# Review of a minibinder interface on a cyanobacterial NUDIX hydrolase

A glutamate on a strand of the target, a NUDIX hydrolase from Cyanophyceae, was the most distinctive residue of this site. In the starting model, a 63-residue minibinder met it with an arginine and two isoleucines while pairing a strand of its own with the target's. All structures and outcomes here were computed, and no predicted effect on binding has been tested by experiment.

Target sequence, possibly one domain of the protein: MEILKRDRVFSTPWFNIIAKTLNSGNPNEPYYALELHDYAVIVPLTPNQELVLVRQYRPAVETYTLELPSGHVEPGEDPQNTARRELREETGYDAGELEFLGDFVPDTGRFSNKMWCYFAPNVTPNALGARPEENIEVILCPPQDFLNLVRQNQFNHALHLAPILLALLGEKLLPLEQIRMREENVNES

Starting binder sequence: VRPPPLSDEFIAKVRKRLAEIHGGEPKQIQISLPSDDDPDETDDEYIDRMIKAGRIRSLDGPN

Computed backbone of the complex, before any changes:
């Protein structure tokens, strides 16, 4: 299967719609995809073993959501620097070292971007007192309590669960034996 | 148990109380979990206790 041509058929400041003509199927029915900037996401942990999360209003879903610090990778920006910048801007925390967790494809059906994910141990408040300009609540959450939020559907950001899974599998947040499933009957597994 | 402390109503009460204490609406707040619930506390009593413990605070100001 080949892409014969790509036409930008709609543009906004945040994304473009691309019509892709394939060498198979009906040539008058292109495959539509969104072209948008990559995301960078960071899993930040304080020395006191608290995840640094954000709560903000999302117009796309018309509600407040609990999320990891994240944002767009700007043209020419290294995703690692995006993760540091977004952490500082949204929470006022600085990362020291970063560990790359992986890159993900947010939506293989419609999106052409990547999500670059990092883990940051030992994040600390910015010494210069940086303040975010957005109305964002900062939530400090120990990993065990975070797992309870996930179980209760209080952290339901699908894309942000992916780097959390990798951090858990790598024991960055908790030893694996301390991760507990909800105690249920056997049919629920 | 108390509903999760991240409800819109709870956050609005937190912002109101911090505004009273600091003389202005906070742009950003910080809440440290877990919530140590006492079923006999009102939301207002709980918020004051959490503020005294430094587990609810405004991030505005000189720093």
């Amino acid at each position: 299967m080949e892409i014969l041509k790509r036409d930008r058929v709609f543009s906004t400041p945040w994304f473009n719609i691309i019509a892709k003509t394939l060498n198979s199927g009906n040539p008058n029915e292109p495959y539509y995809a969104l072209e948008l900037h990559d995301y960078a996401v960071i899993v930040p942990l304080t020395p006191n073993q608290e995840l640094v999360l954000v709560r903000q209003y999302r117009p796309a879903v018309e509600t407040y959501t609990l999320e990891l610090p994240s944002g767009h990778v700007e043209p020419g920006e290294d995703p690692q620097n995006t993760a540091r910048r977004e952490l500082r801007e949204e929470t006022g925390y600085d990362a020291g070292e970063l560990e790359f967790l992986g890159d993900f494809v947010p939506d293989t059906g419609r999106f052409s971007n990547k999500m670059w994910c990092y883990f940051a141990p030992n994040v600390t408040p910015n010494a210069l007192g940086a303040r975010p300009e957005e109305n964002i609540e900062v939530i400090l959450c120990p990993p065990q309590d975070f797992l309870n939020l996930v179980r209760q559907n209080q952290f339901n950001h699908a894309l942000h669960l992916a780097p959390i899974l990798l951090a858990l599998l790598g024991e960055k947040l908790l030893p694996l034996e301390q991760i507990r499933m909800r105690e249920e009957n056997v049919n629920e597994s | 148990v108390r509903p999760p402390p991240l409800s819109d109503e709870f956050i609005a009460k937190v912002r109101k109380r911090l505004a009273e204490i600091h003389g202005g609406e906070p742009k950003q707040i910080q809440i440290s979990l877990p919530s140590d619930d006492d079923p006999d506390e009102t939301d207002d009593e709980y918020i004051d206790r959490m503020i005294k413990a430094g587990r609810i605070r405004s991030l505005d100001g000189p720093n």

Each mutant was made from, and compared with, the best design so far, called the incumbent.

## The paired strand and its flanking loops

I29M, in the binder's first strand, ranked lower than the starting design. Isoleucine had rested against that glutamate, target E137, and shared a backbone hydrogen bond with target V138. The mutant could not be placed reliably, so a preference for a β-branched, strand-favoring side chain is only an inference.

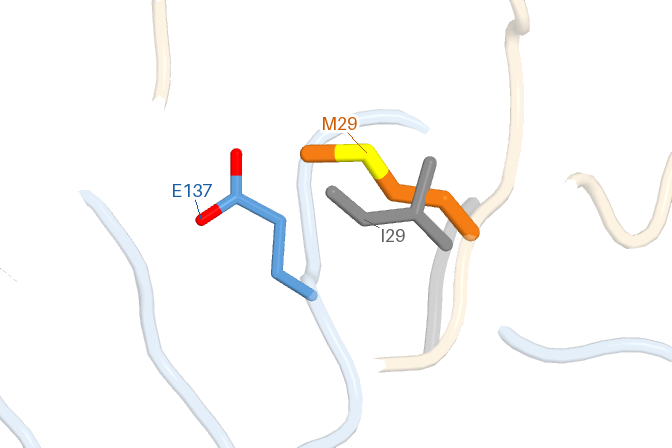
I29M beside target E137, with the old side chain in gray, the new one in orange and the target in blue. The close-ups each come from a single predicted structure, whose polar contacts are dashed; the text counts only contacts that most of the models share.

Q28L, one position earlier, ranked higher and became the incumbent. Glutamine had hydrogen-bonded to the backbone of target E90 and I136. Leucine gave up those bonds and lay against target T91, I136 and V138, a largely nonpolar patch that probably suited it better. Binder R15 and K27 also gained hydrogen bonds to the backbone of target I136, and R15 reached target N135.

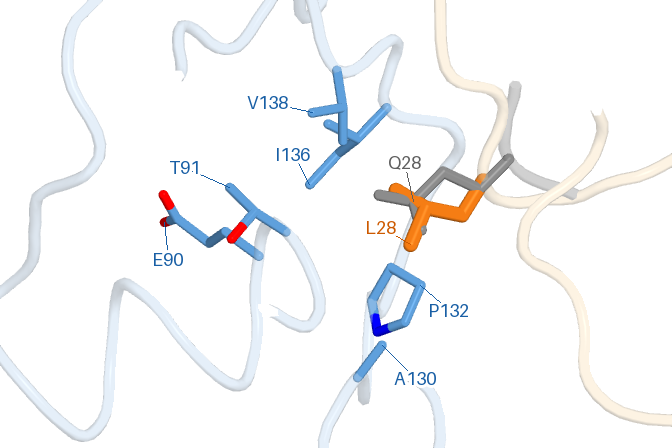
Q28L among target E90, T91, A130, P132, I136 and V138.

In the loop before the strand, K27Q ranked lower. Glutamine kept the backbone bond to target I136 and added both packing and a hydrogen bond at target P132, so the contacts did not explain the drop. Losing a positive charge near target E133 and E134 may have mattered.

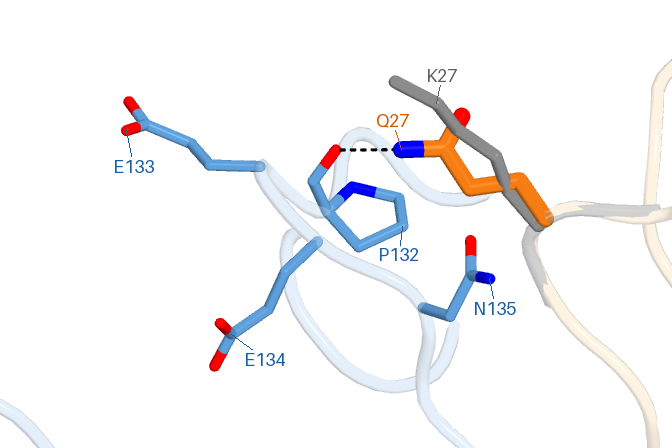
K27Q beside target P132, E133, E134 and N135.

The strand replacement S32A ranked level with the incumbent and was not kept. Serine had only grazed target E50 and L140, while alanine sat against L140. The hydroxyl apparently contributed little.

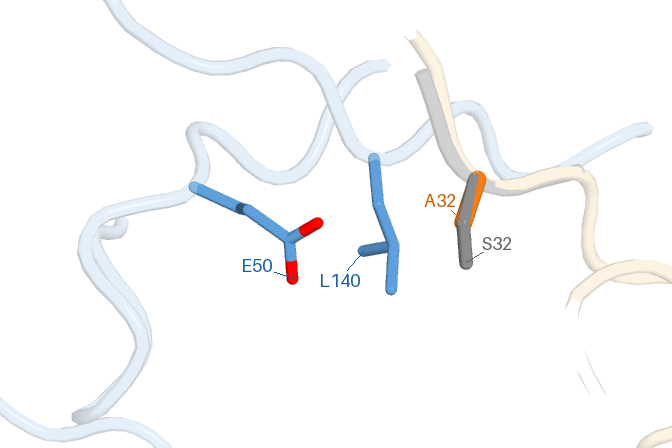
S32A with target E50 and L140.

Q30L, in the middle of the strand, ranked far lower. Glutamine had hydrogen-bonded to target Y93 and touched target V138 and L140, whereas leucine retained only L140. In this background, it seemed to offer nothing in exchange for the bond to the tyrosine.

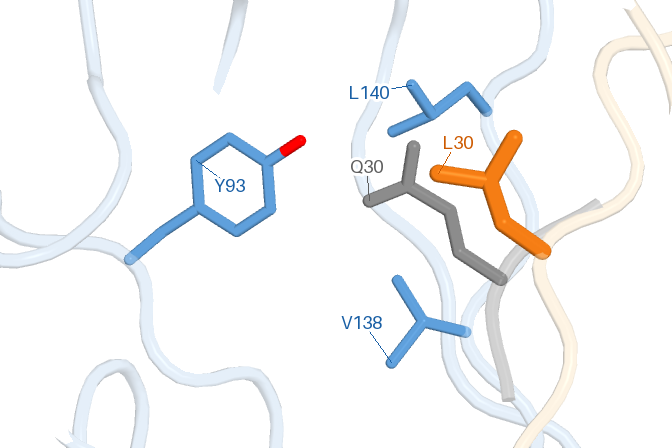
Q30L with target Y93, V138 and L140.

Beyond the strand, P34V also ranked far lower. Proline had leaned on target P142 and D145, and valine found no lasting contact. Although binder S35 gained a hydrogen bond to D145, binder R15 lost its hold on target N135 and I136, suggesting a disturbance beyond this loop.

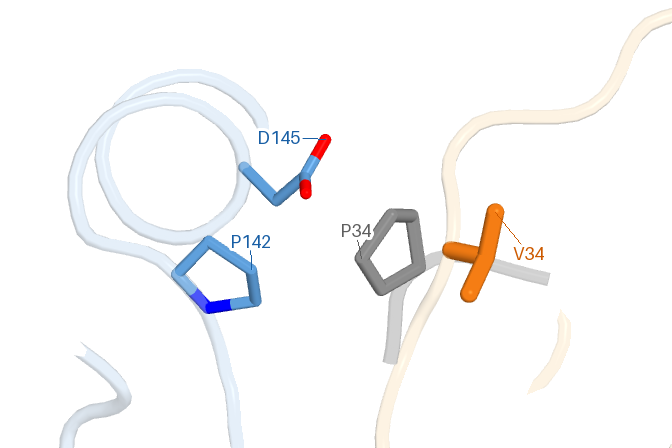
P34V near target P142 and D145.

P26T, in the loop entering the strand, ranked far below the incumbent. Proline had scarcely reached target N135, and threonine made no stable contact. Yet the binder shifted, and its R15 and K27 lost their bonds to target I136. The rigid proline ring may have held these neighbors in position.

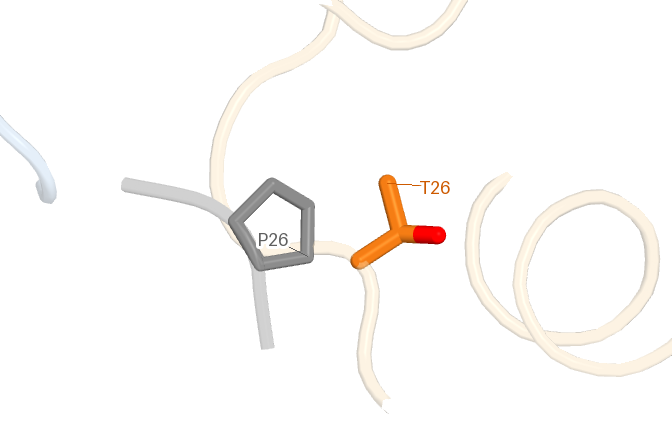
P26T, with no target residue close enough to be drawn.

Combining Q30L, S32A and L33W gave a mutant that ranked higher, and all three replacements were carried forward. Tryptophan preserved leucine's contacts with target I139 and C141 and its backbone bond to L140, then extended to target P142, D145 and L149, hydrogen-bonding to D145. It took over P142 and D145 from binder P34. Binder L30 now touched target Y93 as well as L140, and binder A32 lay against L140.

An indole offers both a broad nonpolar face and a hydrogen-bond donor. Since neither of the other replacements had helped alone, L33W was the likeliest source of the gain, but it was never tested separately.

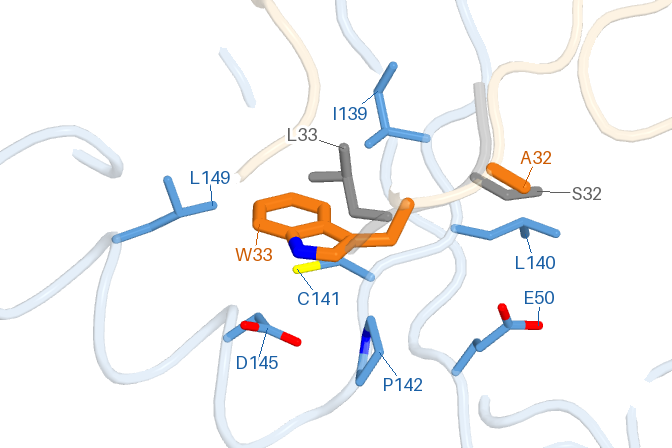
L33W and S32A with target E50, I139, L140, C141, P142, D145 and L149.

## The helices and contact loops

D48E, in the binder's second helix, ranked far lower. Aspartate had made no persistent contact with the target, and the mutant had no dependable placement. The contacts gave no explanation, although an effect on the binder's own fold was possible.

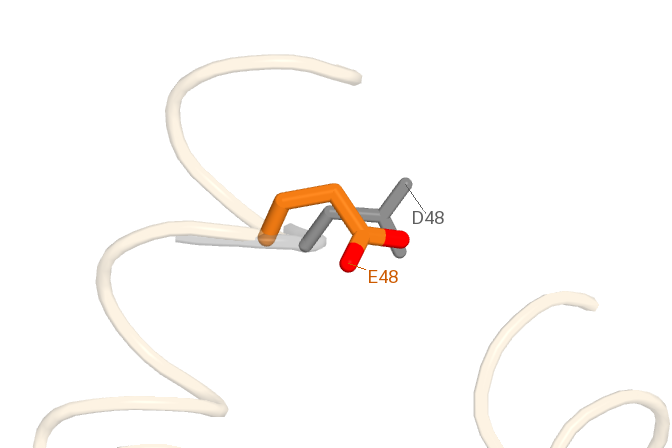
D48E, with no target residue near enough to be shown.

Together, D8Q in the first helix and I29M in the strand ranked far lower. Binder D8 had formed a salt bridge with target R55, while binder I29 had paired with the backbone of target I136 and V138. The mutant's position was too uncertain to assign contacts. I29M had caused similar uncertainty alone, making it the stronger suspect.

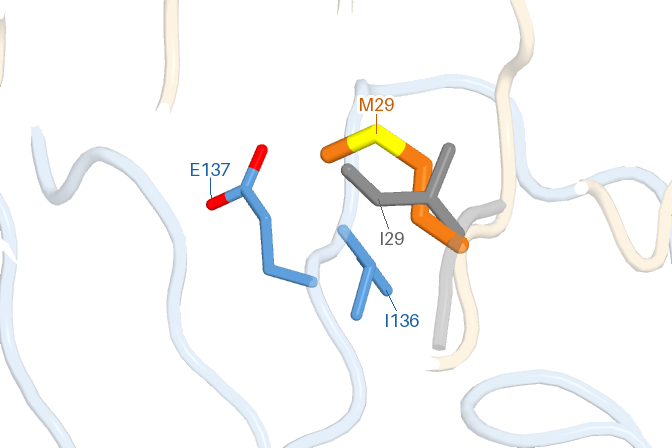
I29M near target I136 and E137, with the mutant laid onto the earlier design's pose.

With K27V, the design ranked far lower. In this incumbent, lysine had touched target R131 and P132 and hydrogen-bonded to the backbone of target E133. Valine kept only R131 and the backbone bond to target I136, and binder W33 lost its bond to target D145. Like the glutamine result, this suggested that the loop favored a long, positive side chain.

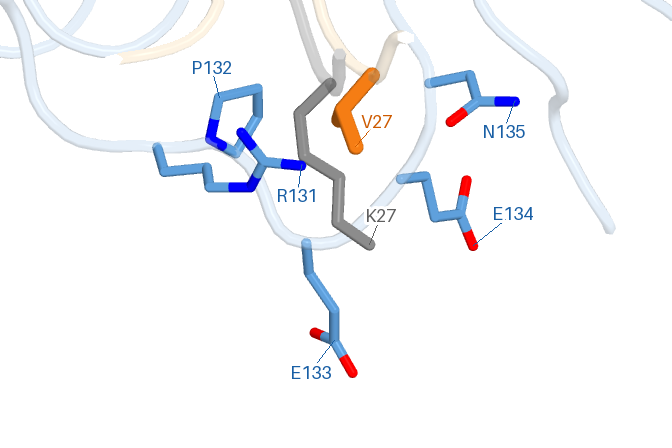
K27V beside target R131, P132, E133, E134 and N135.

The first-helix replacement R15L ranked far lower too. Arginine had made a salt bridge with target E137, bonded to the backbone of target I136 and rested on target N135. A leucine side chain can supply neither polar interaction, which may be why no reliable complex emerged.

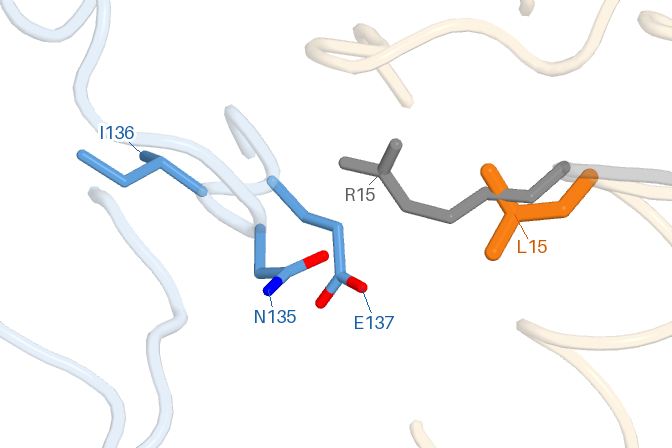
R15L with target N135, I136 and E137.

A mutant carrying W33L and D60K ranked far lower and could not be positioned with confidence. It removed the indole's broad contact and reversed the charge of binder D60, which had formed a salt bridge with target R131. Either replacement, or both, could have been responsible.

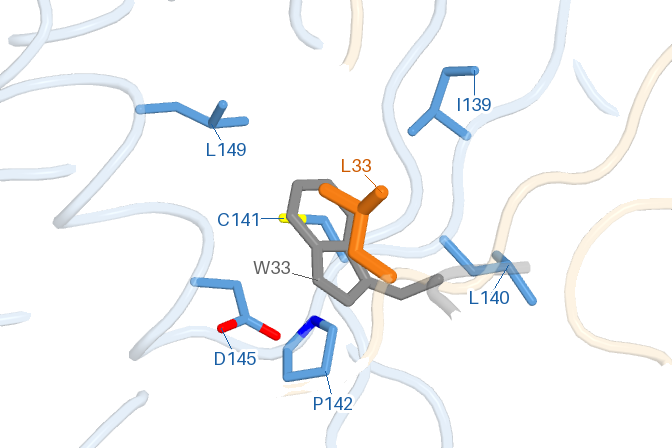
W33L with target I139, L140, C141, P142, D145 and L149.

## The amino-terminal region and the middle of the strand

P4D with D8Q ranked higher, and this mutant became the incumbent. Binder position 4, in a loop, had no steady partner on the target before or after. Position 8 traded its salt bridge with target R55 for packing against target Y64, while the binder's own R55 gained a salt bridge with target E50. Neither replacement could be credited individually.

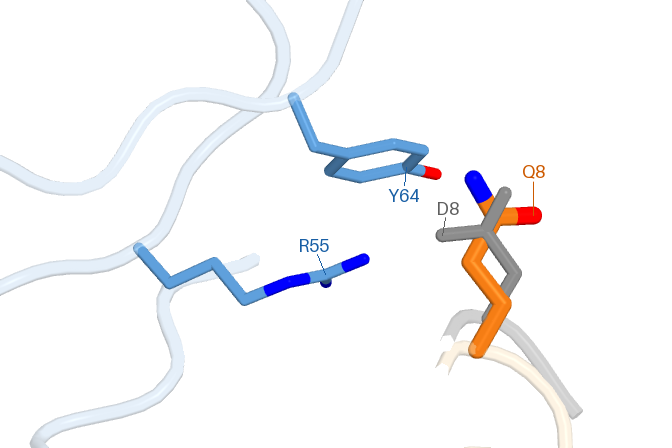
D8Q with target R55 and Y64.

The combination of L30A, A32G and R57S ranked far lower. Binder L30 and A32 had covered target L140, with L30 also on target Y93, and R57 in the binder's second strand had brushed target Y93 and P125. The mutant yielded no trustworthy arrangement. Reduced packing and a more flexible, glycine-containing strand were plausible causes, but the three effects could not be separated.

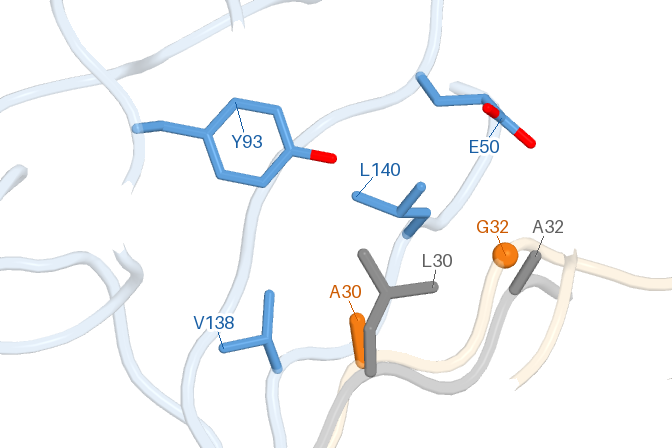
L30A and A32G near target E50, Y93, V138 and L140, with the mutant overlaid on the earlier design's pose.

Q8E ranked about the same as the incumbent, so glutamine stayed. Glutamate restored the salt bridge with target R55 in place of the contact with target Y64, suggesting that the two interactions were roughly interchangeable.

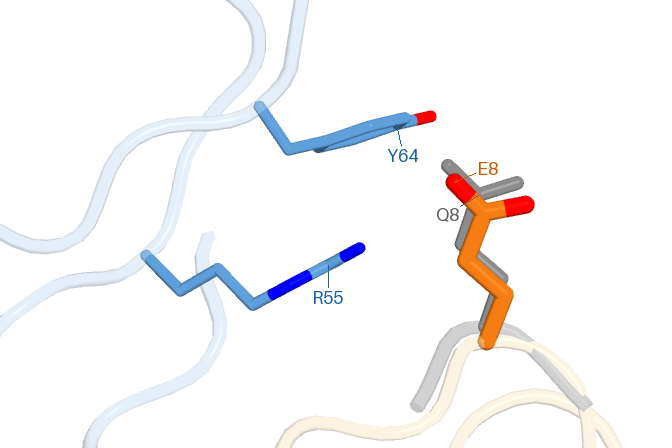
Q8E with target R55 and Y64.

L30V left the ranking essentially unchanged and was not adopted. Valine touched target V138 and L140 where leucine had touched Y93 and L140. Binder R57 gained a hydrogen bond to Y93 and binder L59 lost V138, so the exchanges may have balanced out.

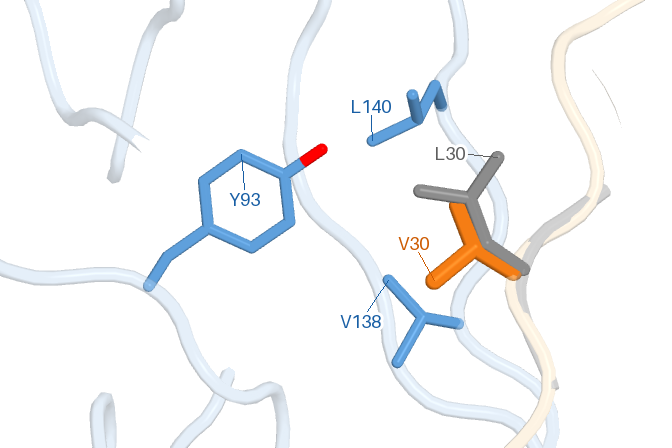
L30V with target Y93, V138 and L140.

## The whole interface

The best design carried P4D, D8Q, Q28L, Q30L, S32A and L33W. It ranked far higher than the start, and its interface was predicted with confidence.

Final binder sequence: VRPDPLSQEFIAKVRKRLAEIHGGEPKLILIAWPSDDDPDETDDEYIDRMIKAGRIRSLDGPN

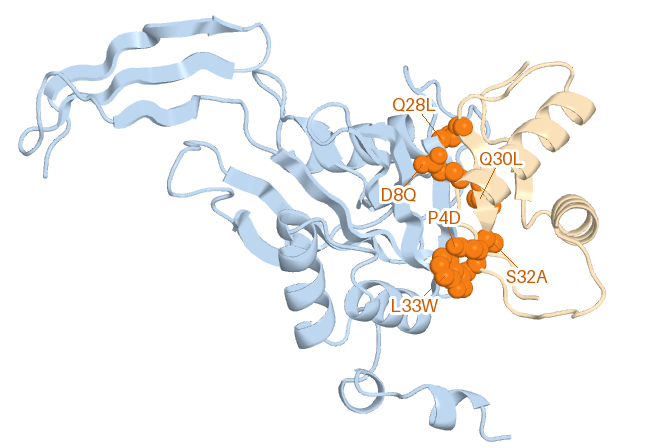
The final complex, with the target in pale blue, the binder in pale orange and the side chains that differ from the start as orange spheres.

The predictions favored a binder whose backbone, at positions 27, 29, 31 and 33, paired with target I136, V138 and L140. Along that stretch they favored leucine at 28 against the nonpolar patch and isoleucine over methionine at 29. Tryptophan at 33, in the company of L30 and A32, extended the interface to target D145 and L149. Arginine at binder position 15 was preferred opposite target E137, and lysine at 27 beside the target's acidic loop.

There was more freedom at binder position 8, which accepted glutamine or glutamate, and at 32, which accepted serine or alanine. Position 30 took leucine or valine in designs containing A32 and W33, although Q30L alone fared badly. The predictions argued against removing the positive charges at binder positions 15 and 27, or trimming 30, 32 and 57 together. They also favored leaving binder P26, P34 and D48 in place, even though P26 and D48 had little or no direct contact with the target.